# Side-chain changes in a nanobody designed against a Flavobacterium NIPSNAP protein

Target, a NIPSNAP protein from Flavobacterium (possibly one domain of it): MITCHLKYTIDPYLVSLFEQYGKLWIDLVNRFGGQHHGYFLPSEGANNIPYALFSFPSLAEYESYRKSILTDKECIEAFKLGEQSKCILSYEGTFLRPVLN

Starting nanobody, numbered sequentially rather than by an antibody scheme: QVQLVESGGGLVQPGGSLRLSCVDSRSGSDPSIANWYRQAPGKERELVAALLTSGKTIYADSVKGRFTISRDNAKNTVYLQMRDLKPEDTAVYYCNLDLLFSDEPDPWGQGTQVTVSS

All structures and binding changes described here were computed, not measured.

## 1. S54A and Y59Q

The first candidate changed two binder residues in CDR2. S54 had grazed the target's E74 and E77, and Y59 had made a backbone hydrogen bond to target Q20. Weaker binding was computed for the pair, and the starting design was retained. The candidate could not be placed reliably on the target. Since glutamine keeps the same backbone and S54 was peripheral, the contacts offered no clear explanation.

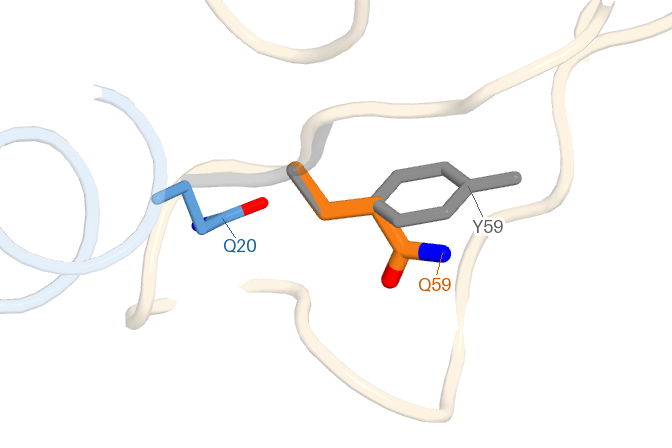
Y59Q beside target Q20, overlaid on the earlier pose, with the old side chain gray, the new one orange and the target blue. Only one of the repeated predictions is pictured each time, with dashes for its possible hydrogen bonds; the description keeps to bonds found in a majority of the models.

## 2. N35Y and L100Y

In the binder's CDR1, N35 had only brushed target Q84, while L100 in CDR3 had rested against target K73, E77 and K80. Swapping in tyrosine at both positions was predicted to make a far stronger binder, and this became the best design so far. Y35 lay against Q84, and Y100 against K73 and I76. The binder's framework residue Y37 gained a hydrogen bond to Q84 as its D98 lost one. Fuller contact with Q84 may have helped, although this candidate could not separate the two changes.

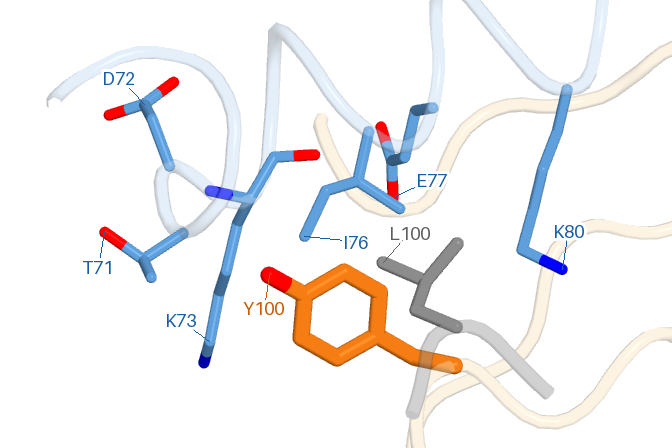
L100Y among target K73, I76, E77 and K80.

## 3. L52R and D98Y

The binder's L52, in CDR2, had contacted target L24, and its D98, in CDR3, had formed a salt bridge with target K80. With both changes applied, predicted binding was greatly reduced, and they were discarded. No dependable pose emerged. Arginine brought charge to a hydrophobic contact and tyrosine removed the charge opposite K80, so either could have been responsible.

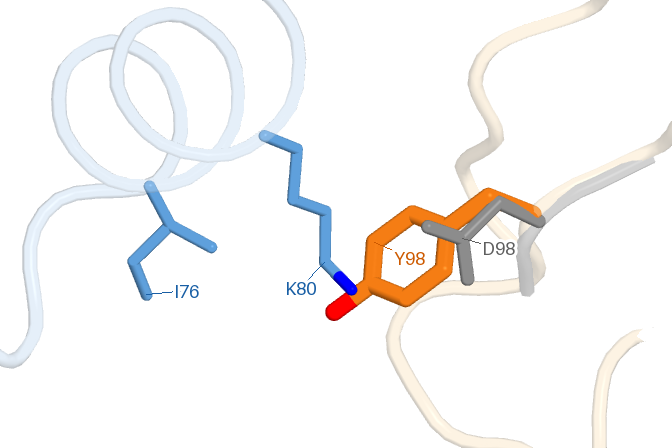
D98Y near target I76 and K80, overlaid on the earlier pose.

## 4. Y35H and K56W

Binder Y35 had lain against target Q84, and K56, in CDR2, against target L24. Carrying these changes, the nanobody was expected to bind far worse than the best design so far. H35 hydrogen-bonded to Q84, and W56 reached both K23 and L24. Elsewhere, binder S54 met target E74, binder D98 hydrogen-bonded to Q84 and the backbone of binder L99 bonded to target K80. However, D98 lost its contact and salt bridge with K80, which may have outweighed those gains.

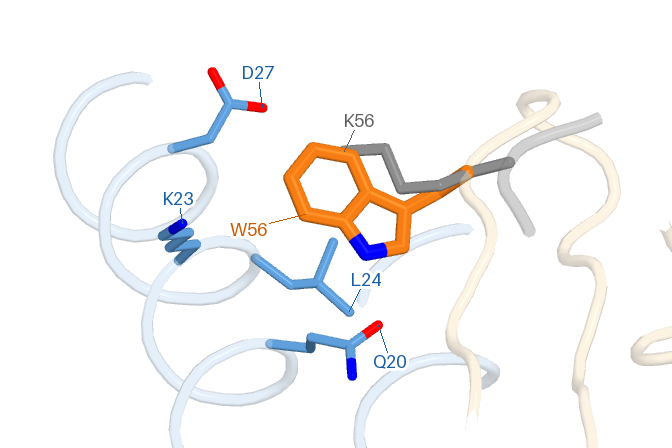
K56W beside target Q20, K23, L24 and D27.

## 5. L52G and T53Y

These changes fell on neighbors in the binder's CDR2. L52 had touched target L24, and T53 had held target E77 through close contact and hydrogen bonding, partly from its backbone. The computed result was much weaker binding, with no settled placement on the target. Glycine removed the hydrophobic side chain, and tyrosine's distant hydroxyl was probably a poor substitute for that of threonine.

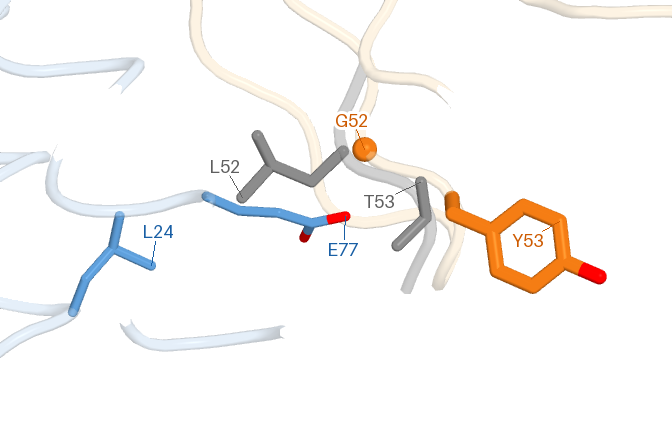
T53Y and L52G near target L24 and E77, overlaid on the earlier pose.

## 6. T53Y and I58Y

T53Y again replaced the binder's hydrogen-bonding partner for target E77, this time alongside a change at I58, a CDR2 residue seated against target Q20 and L81. Introducing the two tyrosines left a far weaker binder in the prediction, and its position was uncertain. The repeated loss cast suspicion on T53Y, though a large polar ring at 58 may also have fitted poorly.

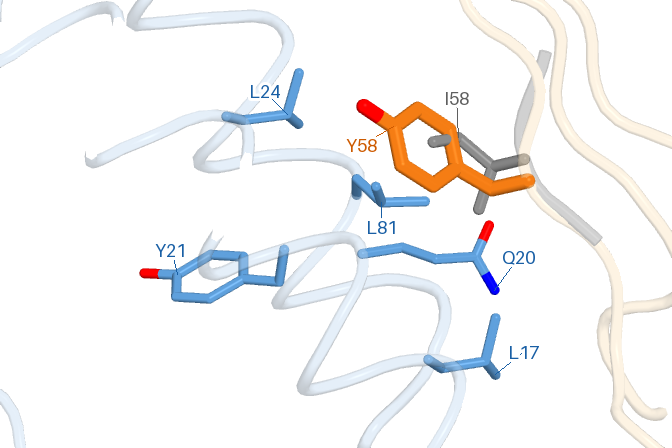
I58Y among target L17, Q20, Y21, L24 and L81.

## 7. Y35L and Y100L

Binder Y35 had contacted target Q84, and Y100 had contacted target K73 and I76. With leucine at both positions, predicted binding was enhanced, and the candidate became the best design so far. The leucines kept the same partners, while binder D98 regained its hydrogen bond to Q84 and the backbone of binder L99 gained one to target K80. The smaller side chains may have let CDR3 settle more closely.

Because position 100 had reverted, this design differed from the start by N35L alone. The modelled gain over the start therefore belonged to that change, probably because leucine covered Q84 better than asparagine had.

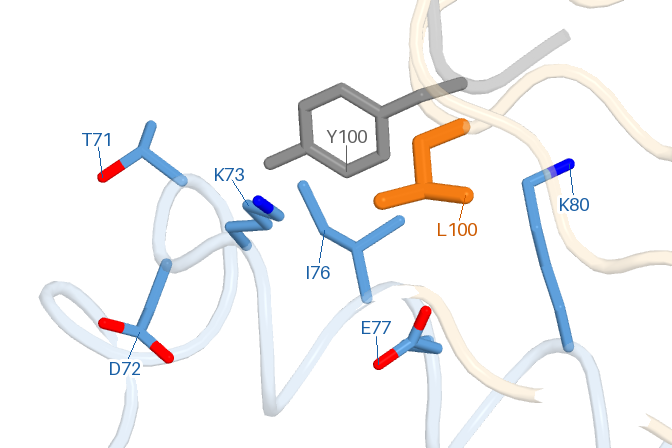
Y100L among target K73, I76, E77 and K80.

## 8. S54G and L100G

The binder's S54 had been in marginal contact with target E77, and its L100 had leaned on target K73 and I76. Carrying two glycines, the nanobody was predicted to bind far worse than the best design so far. Neither glycine held a consistent contact. Binder I33 lost target K80, and the hydrogen bonds of D98 and L99 recovered in candidate 7 disappeared. New contacts from binder P31 to K73 and Y37 to target Q84 did not compensate. Lost nonpolar surface and more flexible loops were plausible causes.

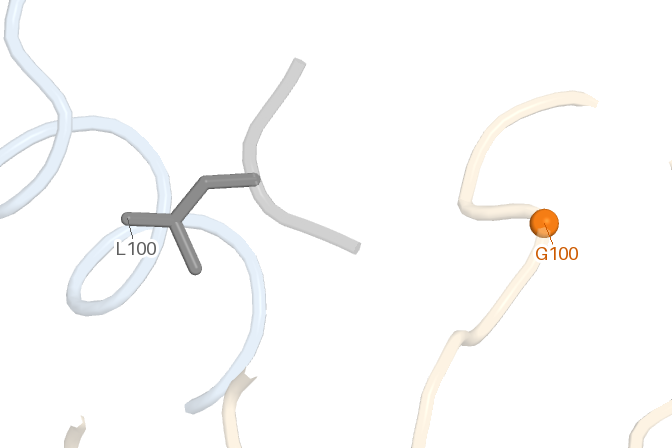
L100G, with the old binder overlaid on the new pose and no target residue close enough to draw.

## 9. L52K and T53E

In the best design so far, binder L52 spanned target L24 and E77, while T53 touched target K73 and hydrogen-bonded to E77. Much weaker binding was computed for the charged pair, and no trustworthy pose was found. Glutamate at 53 would likely have repelled E77, and lysine at 52, although opposite in charge to E77, was a poor match for L24.

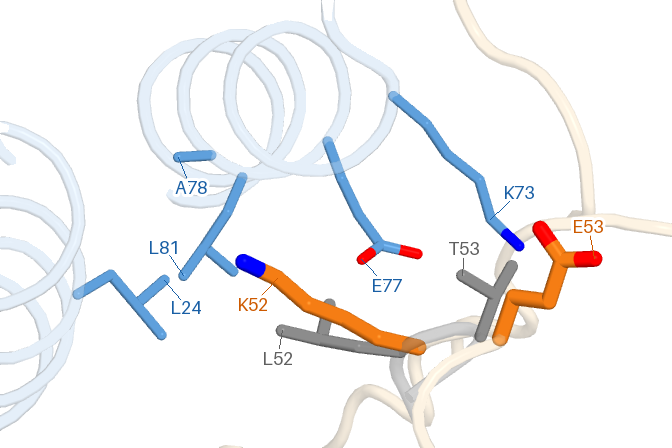
L52K and T53E near target L24, K73, E77 and L81, overlaid on the earlier pose.

## 10. I58F and D98A

Binder I58 had sat against target Q20 and L81, and D98 had supplied a salt bridge to target K80 and a hydrogen bond to target Q84. Swapping in phenylalanine and alanine was expected to leave a weaker binder, so neither was kept. F58 retained its partners and added target L24, whereas A98 merely touched Q84. The extra hydrophobic contact apparently did not repay the lost polar interactions.

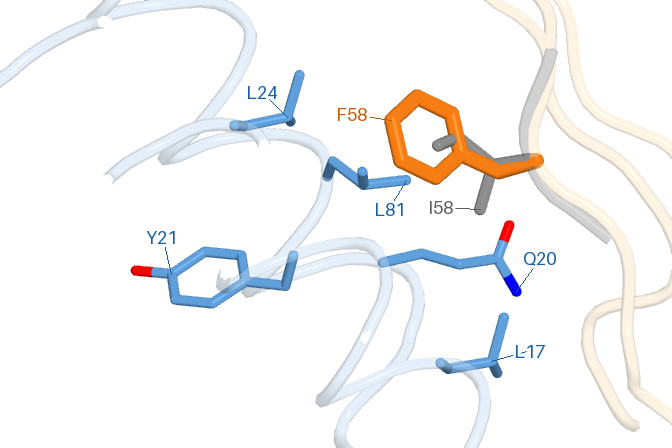
I58F among target L17, Q20, Y21, L24 and L81.

## 11. I33Y and L35H

Both changes lay in the binder's CDR1, where I33 had rested on target E77 and K80, and L35 on target Q84. With them applied, modelled binding fell sharply. Yet both positions kept their partners, Y33 added a hydrogen bond to Q84, and binder Y37 also pressed against it. The contacts did not explain the decline, although crowding around Q84 was possible, and histidine at 35 had also been part of the loss in candidate 4.

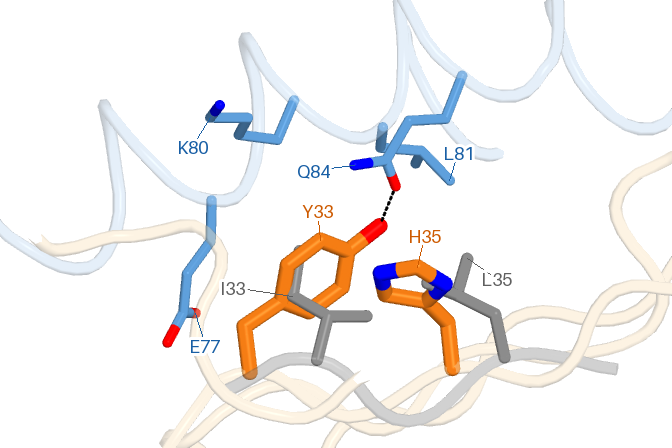
I33Y and L35H beside target E77, K80, L81 and Q84.

## 12. S54Q and L100Q

Binder S54 had skimmed target E77, and L100 had covered target K73 and I76. Carrying glutamine at both sites, the nanobody was predicted to bind far worse than the best design so far and could not be positioned with confidence. A polar amide probably suited I76 less well than leucine or tyrosine had, but the change at 54 may have contributed.

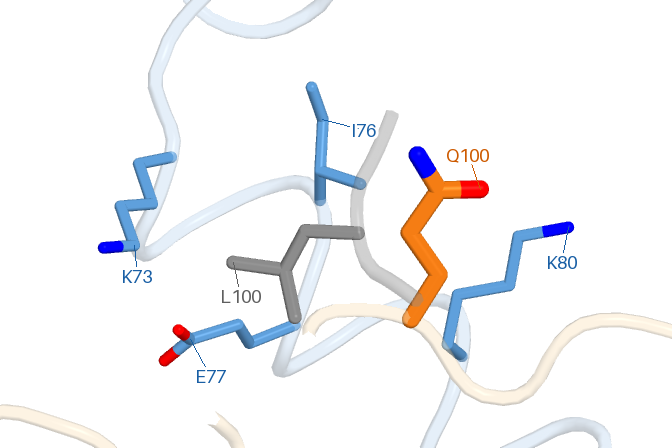
L100Q beside target K73, I76, E77 and K80.

## 13. L52Y and L100F

This candidate replaced two binder leucines with aromatic residues: L52, which met target L24 and E77, and L100, which met target K73 and I76. The computation gave much weaker binding and no reliable pose. Since position 100 had accommodated tyrosine in candidate 2, the likelier cause was a ring too bulky for position 52.

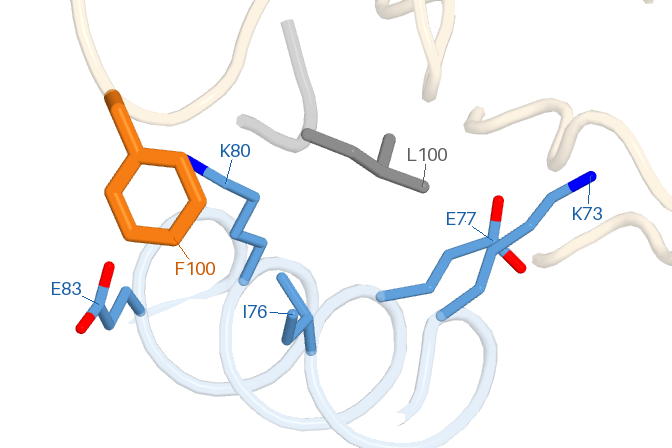
L100F near target K73, I76, E77, K80 and E83, overlaid on the earlier pose.

## 14. S54K and D98T

The binder's S54 had lightly touched target E77, and its D98 had paired with target K80 and hydrogen-bonded to target Q84. Swapping in lysine and threonine made a far weaker binder by prediction. K54 formed a salt bridge with target E74, while T98 kept both partners but lost the charge pairing. Binder Y37 also bonded to the backbone of Q84, and binder L47 reached target L17. The new salt bridge seemingly could not replace the one to K80, though K54 may have carried its own cost.

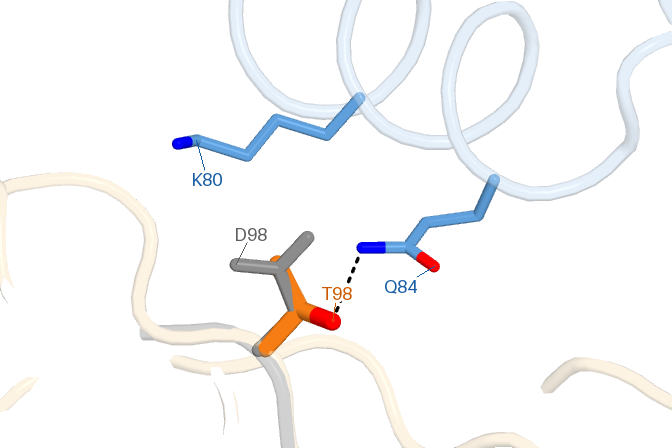
D98T beside target K80 and Q84.

## 15. L52N and S54Y

Binder L52 had lain across target L24 and E77, with S54 at the fringe of E77. With asparagine and tyrosine in their places, expected binding was greatly reduced and the pose was unresolved. Asparagine probably offered L24 too little nonpolar surface, although the effect of tyrosine at 54 could not be separated.

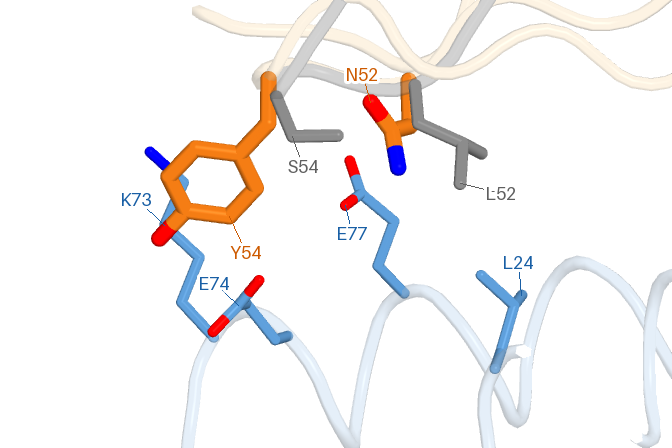
L52N and S54Y near target L24, K73, E74 and E77, overlaid on the earlier pose.

## 16. I33N and S102G

Binder I33 had contacted target E77 and K80, while S102, in CDR3, had only grazed K80. Carrying both changes, the nanobody was computed to bind far worse than the best design so far, with no well-defined pose. Isoleucine had probably covered the aliphatic stems of those charged residues better than asparagine could, and glycine may have loosened CDR3.

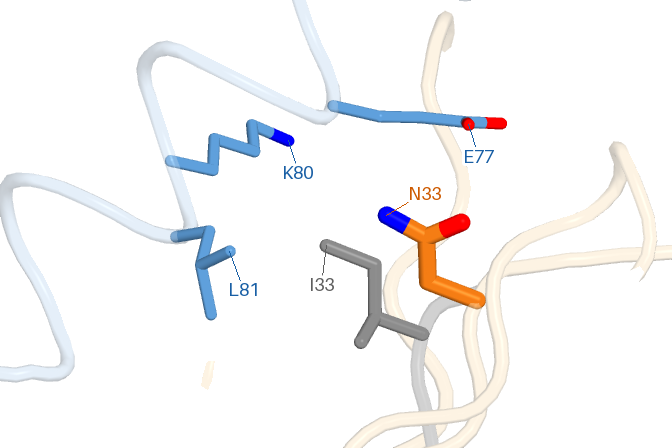
I33N beside target E77, K80 and L81.

## The final design and what the target favored

The best design overall was candidate 7, which differed from the start only by N35L. It was predicted to bind far better than the start, with a moderately confident interface.

Final sequence: QVQLVESGGGLVQPGGSLRLSCVDSRSGSDPSIALWYRQAPGKERELVAALLTSGKTIYADSVKGRFTISRDNAKNTVYLQMRDLKPEDTAVYYCNLDLLFSDEPDPWGQGTQVTVSS

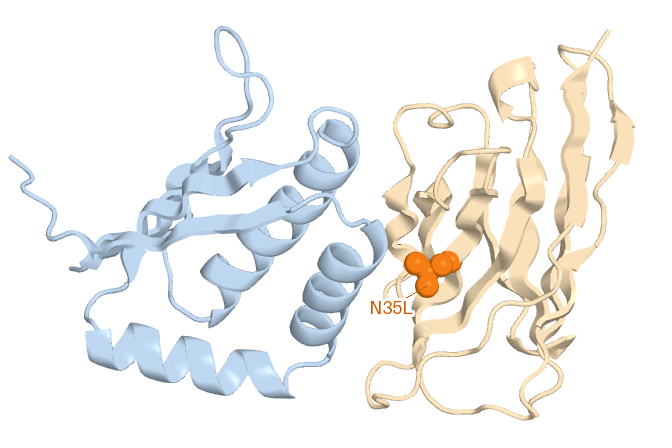
The final complex, with the target pale blue, the binder pale orange and the side chain that differs from the start shown as orange spheres.

The predictions favored medium-sized aliphatic side chains against the target's helices: L35 on Q84, I33 on E77 and K80, L52 on L24 and E77, I58 on Q20 and L81, and L100 on K73 and I76, with F101 also covering I76. Only the benefit of L35 was isolated; the other preferences were inferred from paired changes or from contacts alone.

Around these, the modelled interface favored a small hydrogen-bonding residue at binder position 53 for target E77 and an acidic one at 98 for target K80. Binder K56 paired with target D27, Y37 and D98 hydrogen-bonded to Q84, and the backbones of Y59 and L99 bonded to Q20 and K80, respectively.

The predictions argued against replacing binder L52 or T53, since every such candidate lost a reliable pose, and against removing the charge at 98, using histidine at 35, or placing glycine or glutamine at 100. No candidate that altered S54 improved, despite its slight contact. Added contacts alone were a poor guide: the predictions favored compact nonpolar side chains that left the polar interactions with target E77, K80 and Q84 in place.